Q: A tryptophan sits in a helix of the target site, among both greasy and acidic side chains. The target is a putative DNA-binding protein of the MmcQ/YjbR family, and the binder is a nanobody.

Target sequence: MEVDQLQNYCLNKKGTTEEMPFDNETLVFKVMGKMFMLLGLGRWERGEQAINVKCDPQTAIELREQFDGVVVGAFHMSKKHWNTIRVNQSMPDVEVFTWIDHSYELVVSGMTKKLQAELKLLD

Starting nanobody: DVQLVESGGGLVQPGGSLRLSCAASGDMSKFWLLGWYRQAPGKQRELVATINKVLVTEYADSVKGRFTISRDNAKNTVYLQMNSLRPEDTAVYYCNALEIRTGYGFKRYWGQGTLVTVSS

Co-folded model of the target and the binder:
Amino acid sequence: MEVDQLQNYCLNKKGTTEEMPFDNETLVFKVMGKMFMLLGLGRWERGEQAINVKCDPQTAIELREQFDGVVVGAFHMSKKHWNTIRVNQSMPDVEVFTWIDHSYELVVSGMTKKLQAELKLLD
Amino acid sequence: DVQLVESGGGLVQPGGSLRLSCAASGDMSKFWLLGWYRQAPGKQRELVATINKVLVTEYADSVKGRFTISRDNAKNTVYLQMNSLRPEDTAVYYCNALEIRTGYGFKRYWGQGTLVTVSS
């Protein structure tokens, strides 16, 4: 799995923007202004092939237990709501994409119903 | 809870074809990921093919171009079409599903397995 596959997967989701709001080496994917996936380009170039995704607290703990050393609590973000997933390890690529999907849906479900309706109207 | 039931396994000669089916006892739309794994005697269980809710697929390198995963939402069934079978495809094939219960963790479901034997 490569960076461009992850970028394309995220950008194909409705209402998604790609930004670098924190520094010049971290890609942040947002839906309606809310982050759902982060990708450290600098860390990737140094061999740390990983993404950060939002997850509810119970799922985050269970996923870390199932994928010990591959899924860990996010660095620099709330470990309660964010996991780091190391890609190109024991988790299949389509499952990595599935956790991106879950993060997106979790972020969307936390929006006001007005914003959710506006998102559904986008093409 | 949901039950997964595999069928379609059997004995086939090299070069032959089989179609495996995995029927879910409930609404398959709640599954975020569906897949097929296999385990040969003395080996670890390995991924064969997966398909997610938006129909993105993945295949093990050893089966690419020979196997096709698909789903029929109306029948709550996922399929594995296996063509150009080889003796090394001999294994018990397991259906697998991932249900994410937002706020309540997740659950993985496994079928009981169906035996595929490829032998001349």
């Amino acid at each position: 799995m490569e960076v461009d596959q992850l970028q394309n997967y995220c950008l194909n989701k409705k209402g998604t923007t790609e930004e670098m709001p924190f520094d010049n080496e971290t890609l942040v994917f947002k839906v309606m202004g809310k982050m759902f996936m982060l990708l450290g380009l600098g860390r990737w170039e140094r061999g740390e092939q990983a993404i950060n995704v939002k997850c509810d607290p119970q799922t985050a703990i269970e996923l870390r237990e199932q994928f010990d050393g591959v899924v860990v609590g996010a660095f620099h973000m709330s470990k309660k709501h964010w996991n780091t997933i190391r890609v190109n390890q024991s988790m299949p690529d389509v499952e990595v994409f599935t956790w991106i999907d879950h993060s997106y849906e979790l972020v969307v479900s936390g929006m006001t119903k007005k914003l959710q309706a506006e998102l559904k109207l986008l093409d | 809870d949901v039950q997964l039931v595999e069928s379609g396994g059997g004995l086939v000669q090299p070069g032959g074809s089989l179609r495996l089916s995995c029927a879910a006892s409930g609404d398959m739309s709640k599954f975020w990921l569906l897949g097929w794994y296999r385990q040969a005697p003395g080996k670890q269980r390995e991924l064969v093919a997966t398909i997610n809710k938006v129909l993105v697929t993945e295949y093990a390198d050893s089966v690419k171009g020979r196997f096709t995963i698909s789903r029929d939402n109306a029948k709550n069934t996922v399929y594995l079409q296996m063509n150009s079978l080889r003796p090394e495809d001999t294994a018990v094939y397991y259906c697998n599903a991932l249900e994410i219960r937002t706020g309540y963790g997740f659950k993985r479901y496994w079928g009981q397995g169906t035996l595929v034997t490829v032998s001349s």

How is each candidate judged?

A: Against the baseline, the best design so far. All structures and binding outcomes here are computed, and none is measured. Mutations are always in the nanobody, and numbering runs sequentially along each chain, not by an antibody scheme.

Q: Leu98 in CDR3 only grazes the target's Glu95, Thr98 and Trp99. Is the Leu98Ile candidate predicted to bind worse than the baseline?

A: Yes, far worse. No reliable bound arrangement emerges, so there are no new contacts to interpret. Isoleucine branches closer to the backbone, which may fit this position poorly.

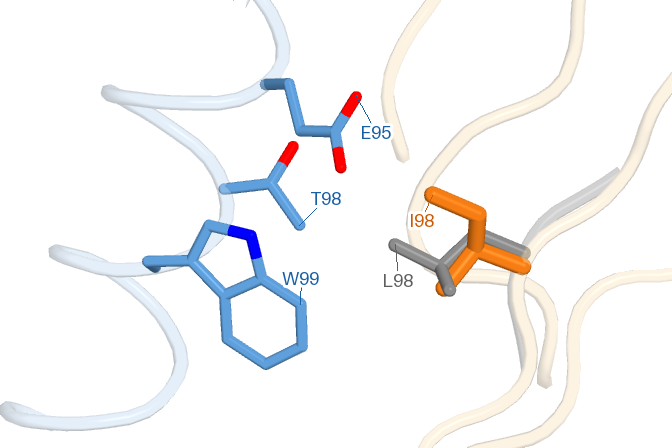
Leu98Ile, with the old side chain in gray, the new one in orange, and target residues Glu95, Thr98 and Trp99 in blue. Each close-up shows one of several predicted models, with close polar atoms joined by dashes; a bond that most other predictions lack is treated as absent in the text.

Q: Val56 in CDR2 rests against the target's Phe97. How would you characterise the outcome of Val56Leu?

A: Predicted binding improves, and this becomes the baseline. Leucine contacts both Val94 and Phe97 of the target, while the binder's Asn52 gains a hydrogen bond to target Thr98. The longer side chain probably covers this hydrophobic patch more fully.

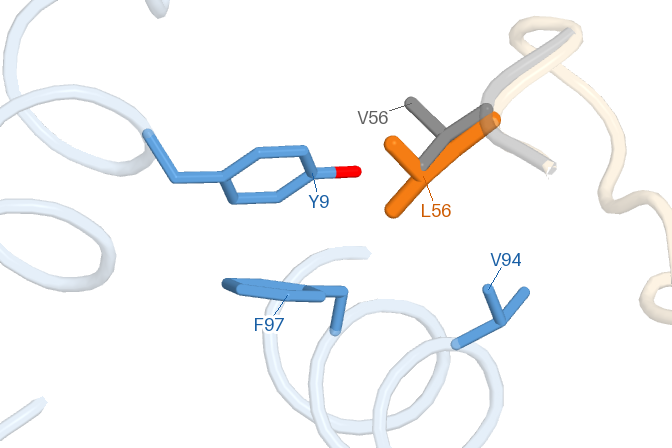
Val56Leu beside target residues Tyr9, Val94 and Phe97.

Q: Leu33 in CDR1 lies against the target's Val94 and Glu95. Is Leu33Asn going to bind worse?

A: Yes, it is predicted to. Asparagine contacts and hydrogen-bonds to target Thr98 instead, and the binder's Asn52 loses its bond to that residue. The new polar contact seems a poor trade for leucine's packing.

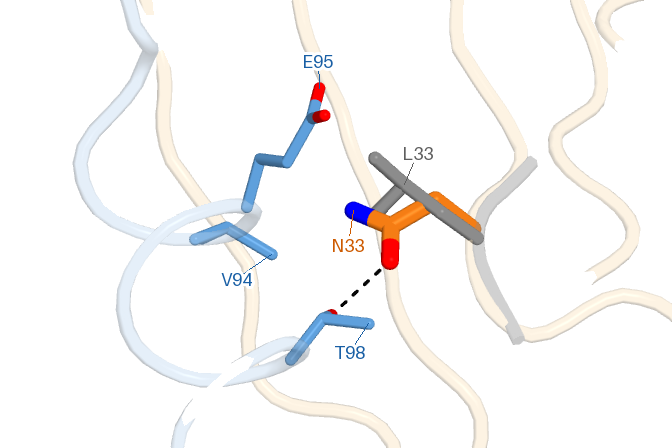
Leu33Asn with target residues Val94, Glu95 and Thr98.

Q: Leu33Lys replaces the same leucine next to target Val94 and Glu95. Tell me if it compromises binding.

A: Yes, predicted binding is severely compromised. The nanobody has no dependable placement on the target. Although a glutamate is nearby, the likely problem is the cost of putting a charge where a hydrophobic side chain sat.

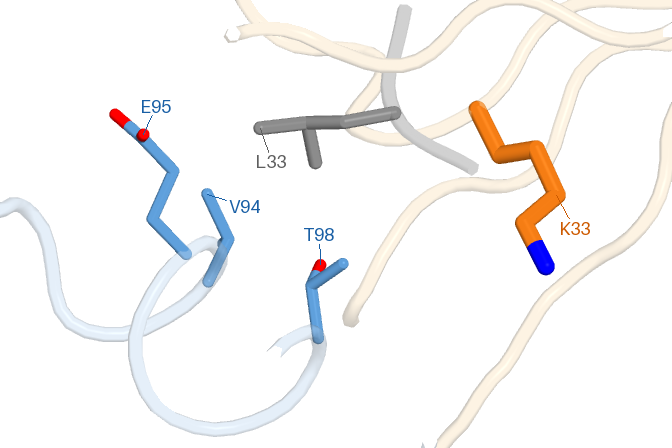
Leu33Lys with target residues Val94, Glu95 and Thr98.

Q: Asn52 in CDR2 touches target Val94 and hydrogen-bonds to target Thr98. Does Asn52Ser hurt or help?

A: It helps predicted binding, so Ser52 joins Leu56 in the baseline. Serine only brushes those two target residues, and the hydrogen bond is gone. The contacts don't explain the gain, though a smaller residue may be easier to accommodate.

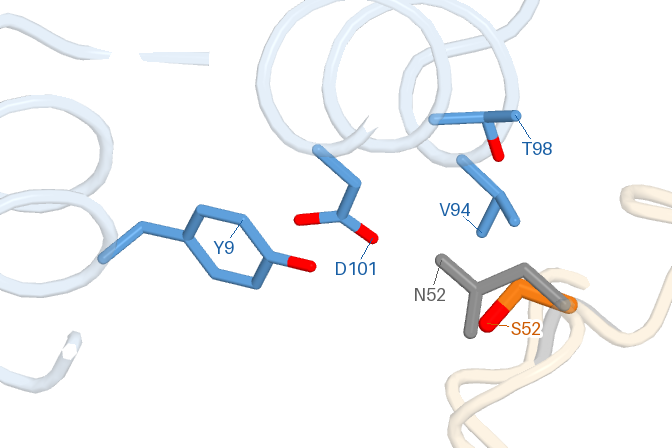
Asn52Ser near target residues Tyr9, Val94, Thr98 and Asp101.

Q: Thr102 in CDR3 hydrogen-bonds to the target's His102. Is Thr102Ile worse at binding than the baseline?

A: No, it is predicted to be better, and it is carried forward. Isoleucine settles against target Glu105 and Leu106. The bond to His102 goes, as do backbone hydrogen bonds from binder Gly103, Gly105 and Phe106 to target Asp56, Thr59 and Glu62, respectively. The added nonpolar contact apparently outweighs those losses.

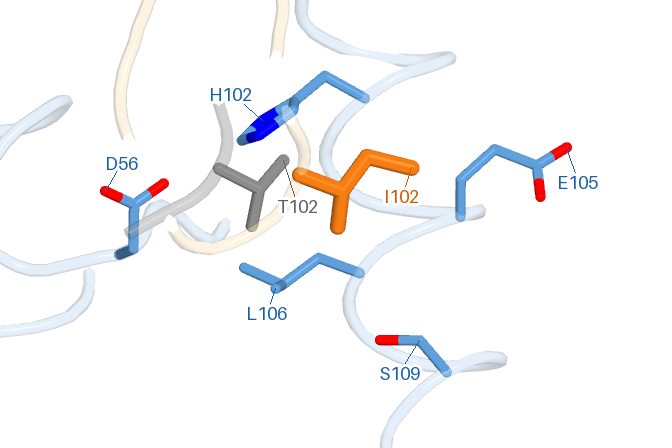
Thr102Ile among target residues Asp56, His102, Glu105, Leu106 and Ser109.

Q: In this baseline, the binder's Leu98 leans on target Trp99. What is the outcome of Leu98Gly?

A: Greatly impaired binding, by prediction. Glycine makes no lasting target contact. Two CDR3 backbone hydrogen bonds return, but binder Ile102 leaves target Glu105 and Leu106, and binder Phe106 loses its packing against target Glu62. Since isoleucine also fares badly here, leucine's particular shape may support the loop.

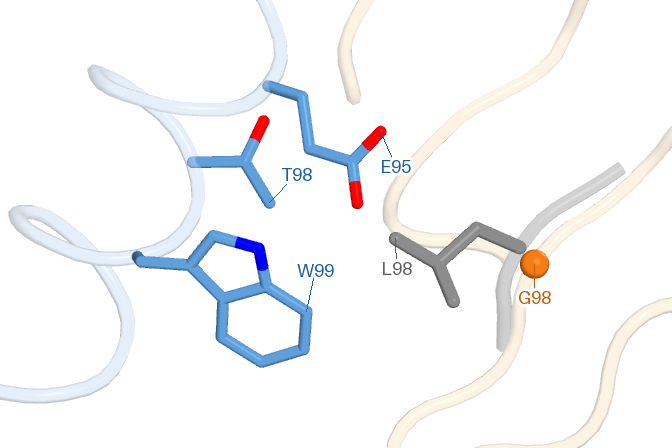
Leu98Gly with target residues Glu95, Thr98 and Trp99.

Q: Arg108 in CDR3 forms a salt bridge with target Glu95, and both lies along and hydrogen-bonds to target Gln66. Will Arg108Leu bind worse?

A: Yes, much worse in the prediction. Leucine hardly reaches Gln66 and can form neither the hydrogen bond nor the salt bridge, which probably accounts for the drop.

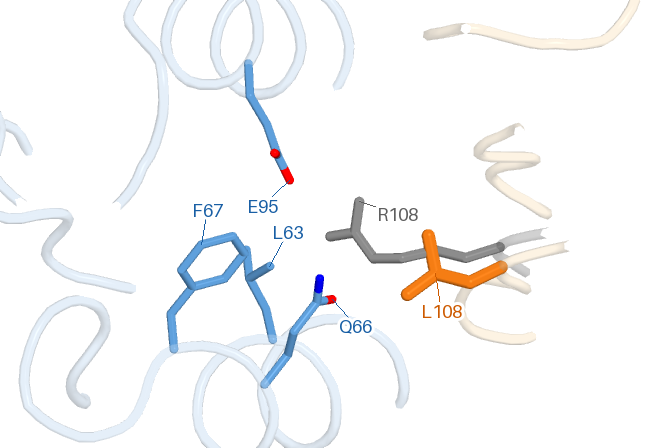
Arg108Leu beside target residues Leu63, Gln66, Phe67 and Glu95.

Q: Phe106 in CDR3 nestles among the target's Thr59, Glu62, Leu63, Gln66 and Trp99. Does Phe106Ile compromise binding?

A: Yes, modelled binding is weaker. Isoleucine keeps the same neighbours and regains a backbone hydrogen bond to Glu62, while binder Ile102 loses contact with target Glu105. The broad aromatic ring may fill the space between the target's helices better.

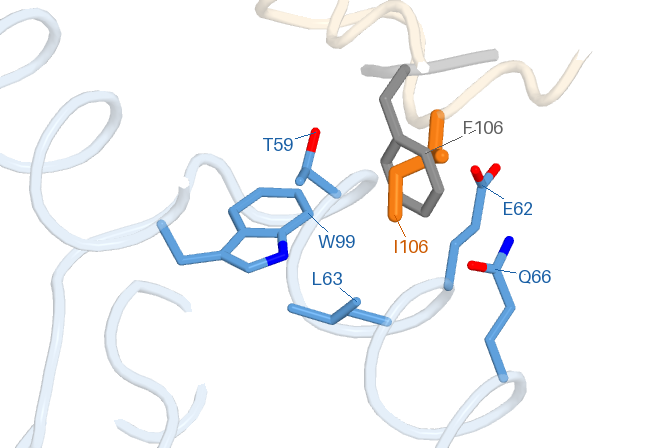
Phe106Ile among target residues Thr59, Glu62, Leu63, Gln66 and Trp99.

Q: Trp32 in CDR1 spans the target's Thr98, Asp101, His102 and Glu105. Say whether Trp32Tyr hurts or helps.

A: It hurts predicted binding badly. Tyrosine keeps Thr98 and Glu105 and adds a hydrogen bond to the latter, but gives up Asp101 and His102. Tryptophan's larger ring system is probably needed to cover this stretch of helix.

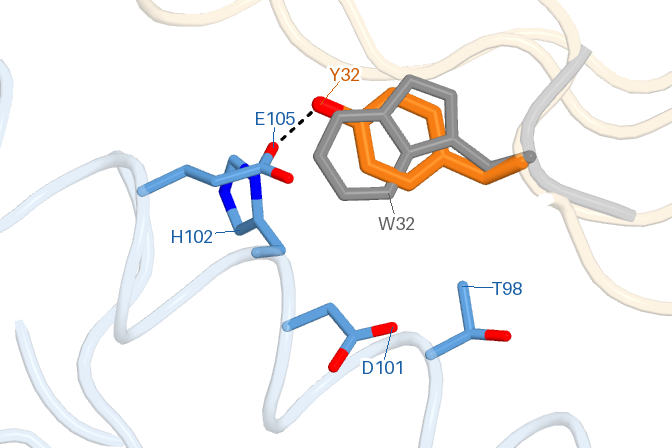
Trp32Tyr with target residues Thr98, Asp101, His102 and Glu105.

Q: Gly105 in CDR3 skims the target's Asp56, Gln58 and Thr59. Is Gly105Asp a worse binder than the baseline?

A: No, it is predicted to be about equivalent, and the baseline keeps glycine. Aspartate makes only glancing contact with Thr59, suggesting a peripheral position with room for a side chain.

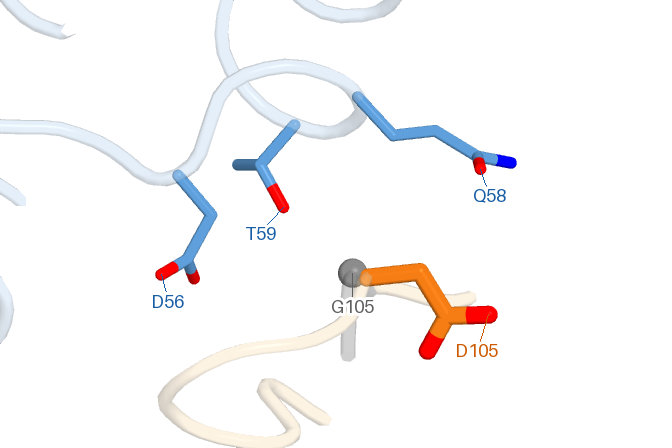
Gly105Asp near target residues Asp56, Gln58 and Thr59.

Q: Back at the binder's Leu33, against target Val94 and Glu95, how would you characterise Leu33Ile?

A: Computed binding is essentially unchanged, so leucine stays. Isoleucine preserves both contacts and adds target Thr98. A similarly sized aliphatic residue seems to serve equally well here, unlike at binder position 98.

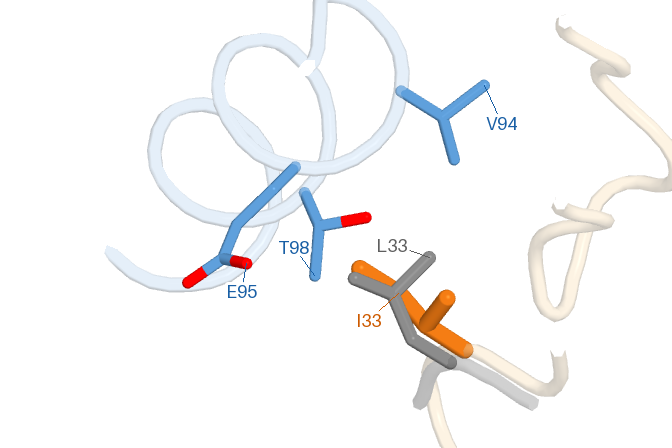
Leu33Ile with target residues Val94, Glu95 and Thr98.

Q: Ile100 in CDR3 presses against the target's Trp99 and His102. Is Ile100Asp going to bind worse?

A: Yes, it is expected to bind far worse. Aspartate still touches both residues and even hydrogen-bonds to His102. Stripping water from a carboxylate beside Trp99, on an already acidic surface, probably costs more than that bond returns.

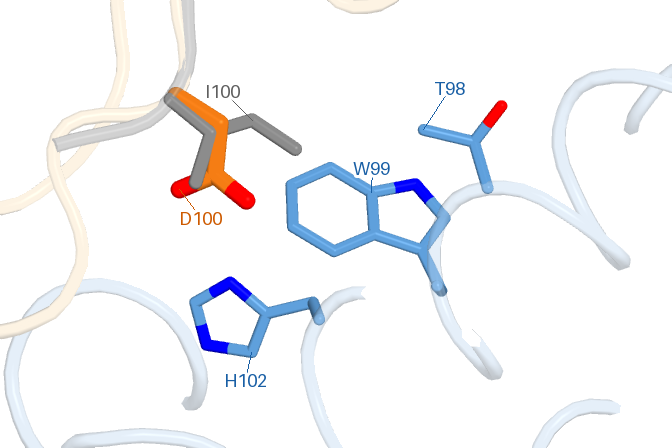
Ile100Asp beside target residues Thr98, Trp99 and His102.

Q: The binder's Leu56 covers target Val94 and Phe97. Tell me if Leu56Asp compromises binding.

A: It does, according to the prediction. Aspartate loses Phe97 and only brushes target Tyr9 and Val94. Together with leucine's advantage over valine, this suggests that the patch rewards a nonpolar side chain with enough reach.

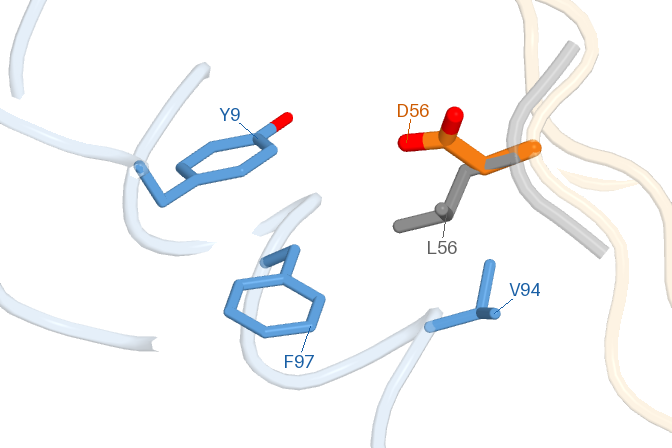
Leu56Asp beside target residues Tyr9, Val94 and Phe97.

Q: Arg108Thr replaces the arginine that engages target Gln66 and Glu95. Does it hurt or help?

A: It hurts modelled binding, though less than leucine does there. Threonine scarcely meets Gln66, the salt bridge and hydrogen bond disappear, and binder Phe106 also loses contact with Gln66. Polarity alone apparently cannot replace arginine's length and charge.

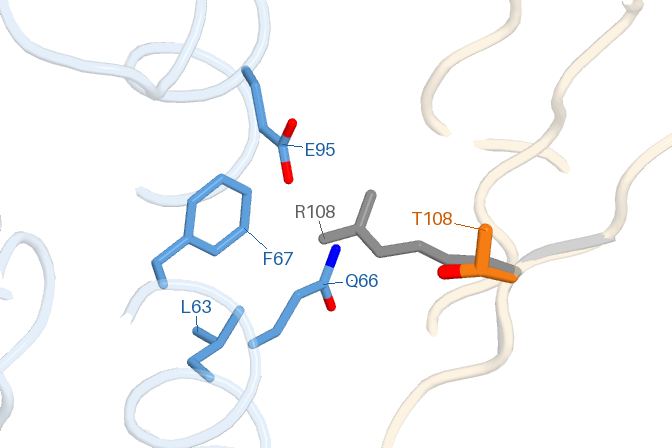
Arg108Thr beside target residues Leu63, Gln66, Phe67 and Glu95.

Q: Leu33His puts a ring where leucine meets target Val94 and Glu95. Is this candidate worse at binding than the baseline?

A: Yes, the predicted loss is large. Histidine touches the same target residues, so the contacts alone don't explain it. The results for asparagine, lysine and isoleucine suggest that a flat, polar ring is a poor match for a position that prefers an aliphatic side chain.

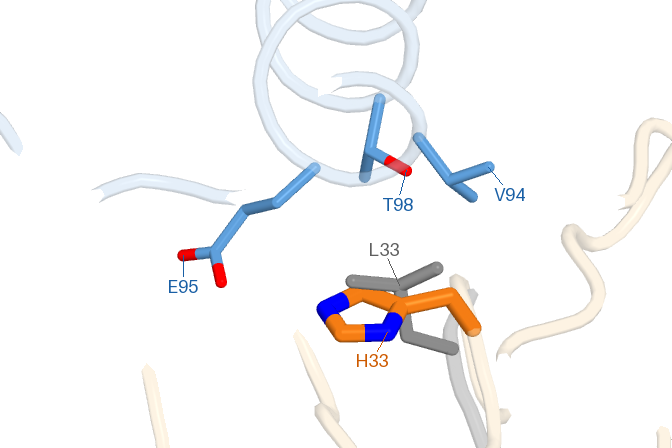
Leu33His with target residues Val94, Glu95 and Thr98.

Q: Which design comes out best overall?

A: The one carrying Asn52Ser/Val56Leu/Thr102Ile. It is predicted to bind far better than the starting nanobody, and its interface is modelled with confidence.

Final sequence: DVQLVESGGGLVQPGGSLRLSCAASGDMSKFWLLGWYRQAPGKQRELVATISKVLLTEYADSVKGRFTISRDNAKNTVYLQMNSLRPEDTAVYYCNALEIRIGYGFKRYWGQGTLVTVSS

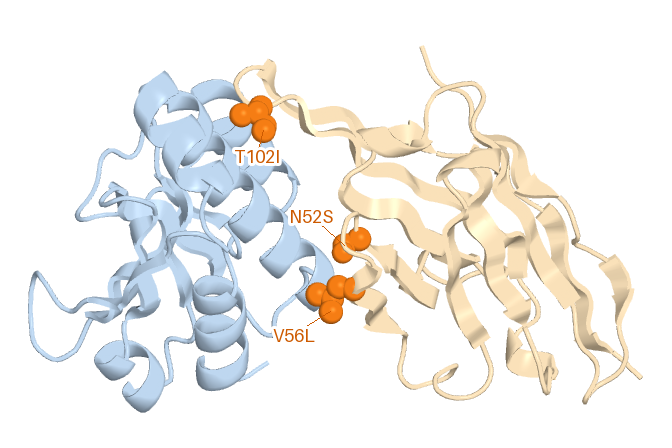
The whole final complex, with the target in pale blue, the binder in pale orange, and the side chains changed by Asn52Ser/Val56Leu/Thr102Ile as orange spheres.

Q: What does this target want from a binder?

A: The predictions favor well-fitted hydrophobic side chains along its helices. Target Trp99 is surrounded by the binder's Leu98, Ile100 and aromatic Phe106. Binder Trp32 lays a large ring along the target from Thr98 to Glu105, and Ile102 extends the coverage to target Leu106. Around target Val94, the preference is for leucine or isoleucine at binder position 33, leucine at 56 and a small serine at 52.

Among polar contacts, they favor the long, positive Arg108 reaching target Glu95 and Gln66. Binder Glu58 also hydrogen-bonds to the backbone of target Asp93 and Val94, and binder Leu47 and Thr50 touch target Pro92 and Val94, respectively, but no candidate tests these positions.

The predictions argue against polar or charged residues at binder position 33, aspartate at 56 or 100, smaller side chains at 32, 106 or 108, and reshaping or removing the side chain at 98. Aspartate is tolerated at peripheral position 105. An extra hydrogen bond is a poor reason to give up nonpolar packing here, since several candidates gain one and are still predicted to bind worse.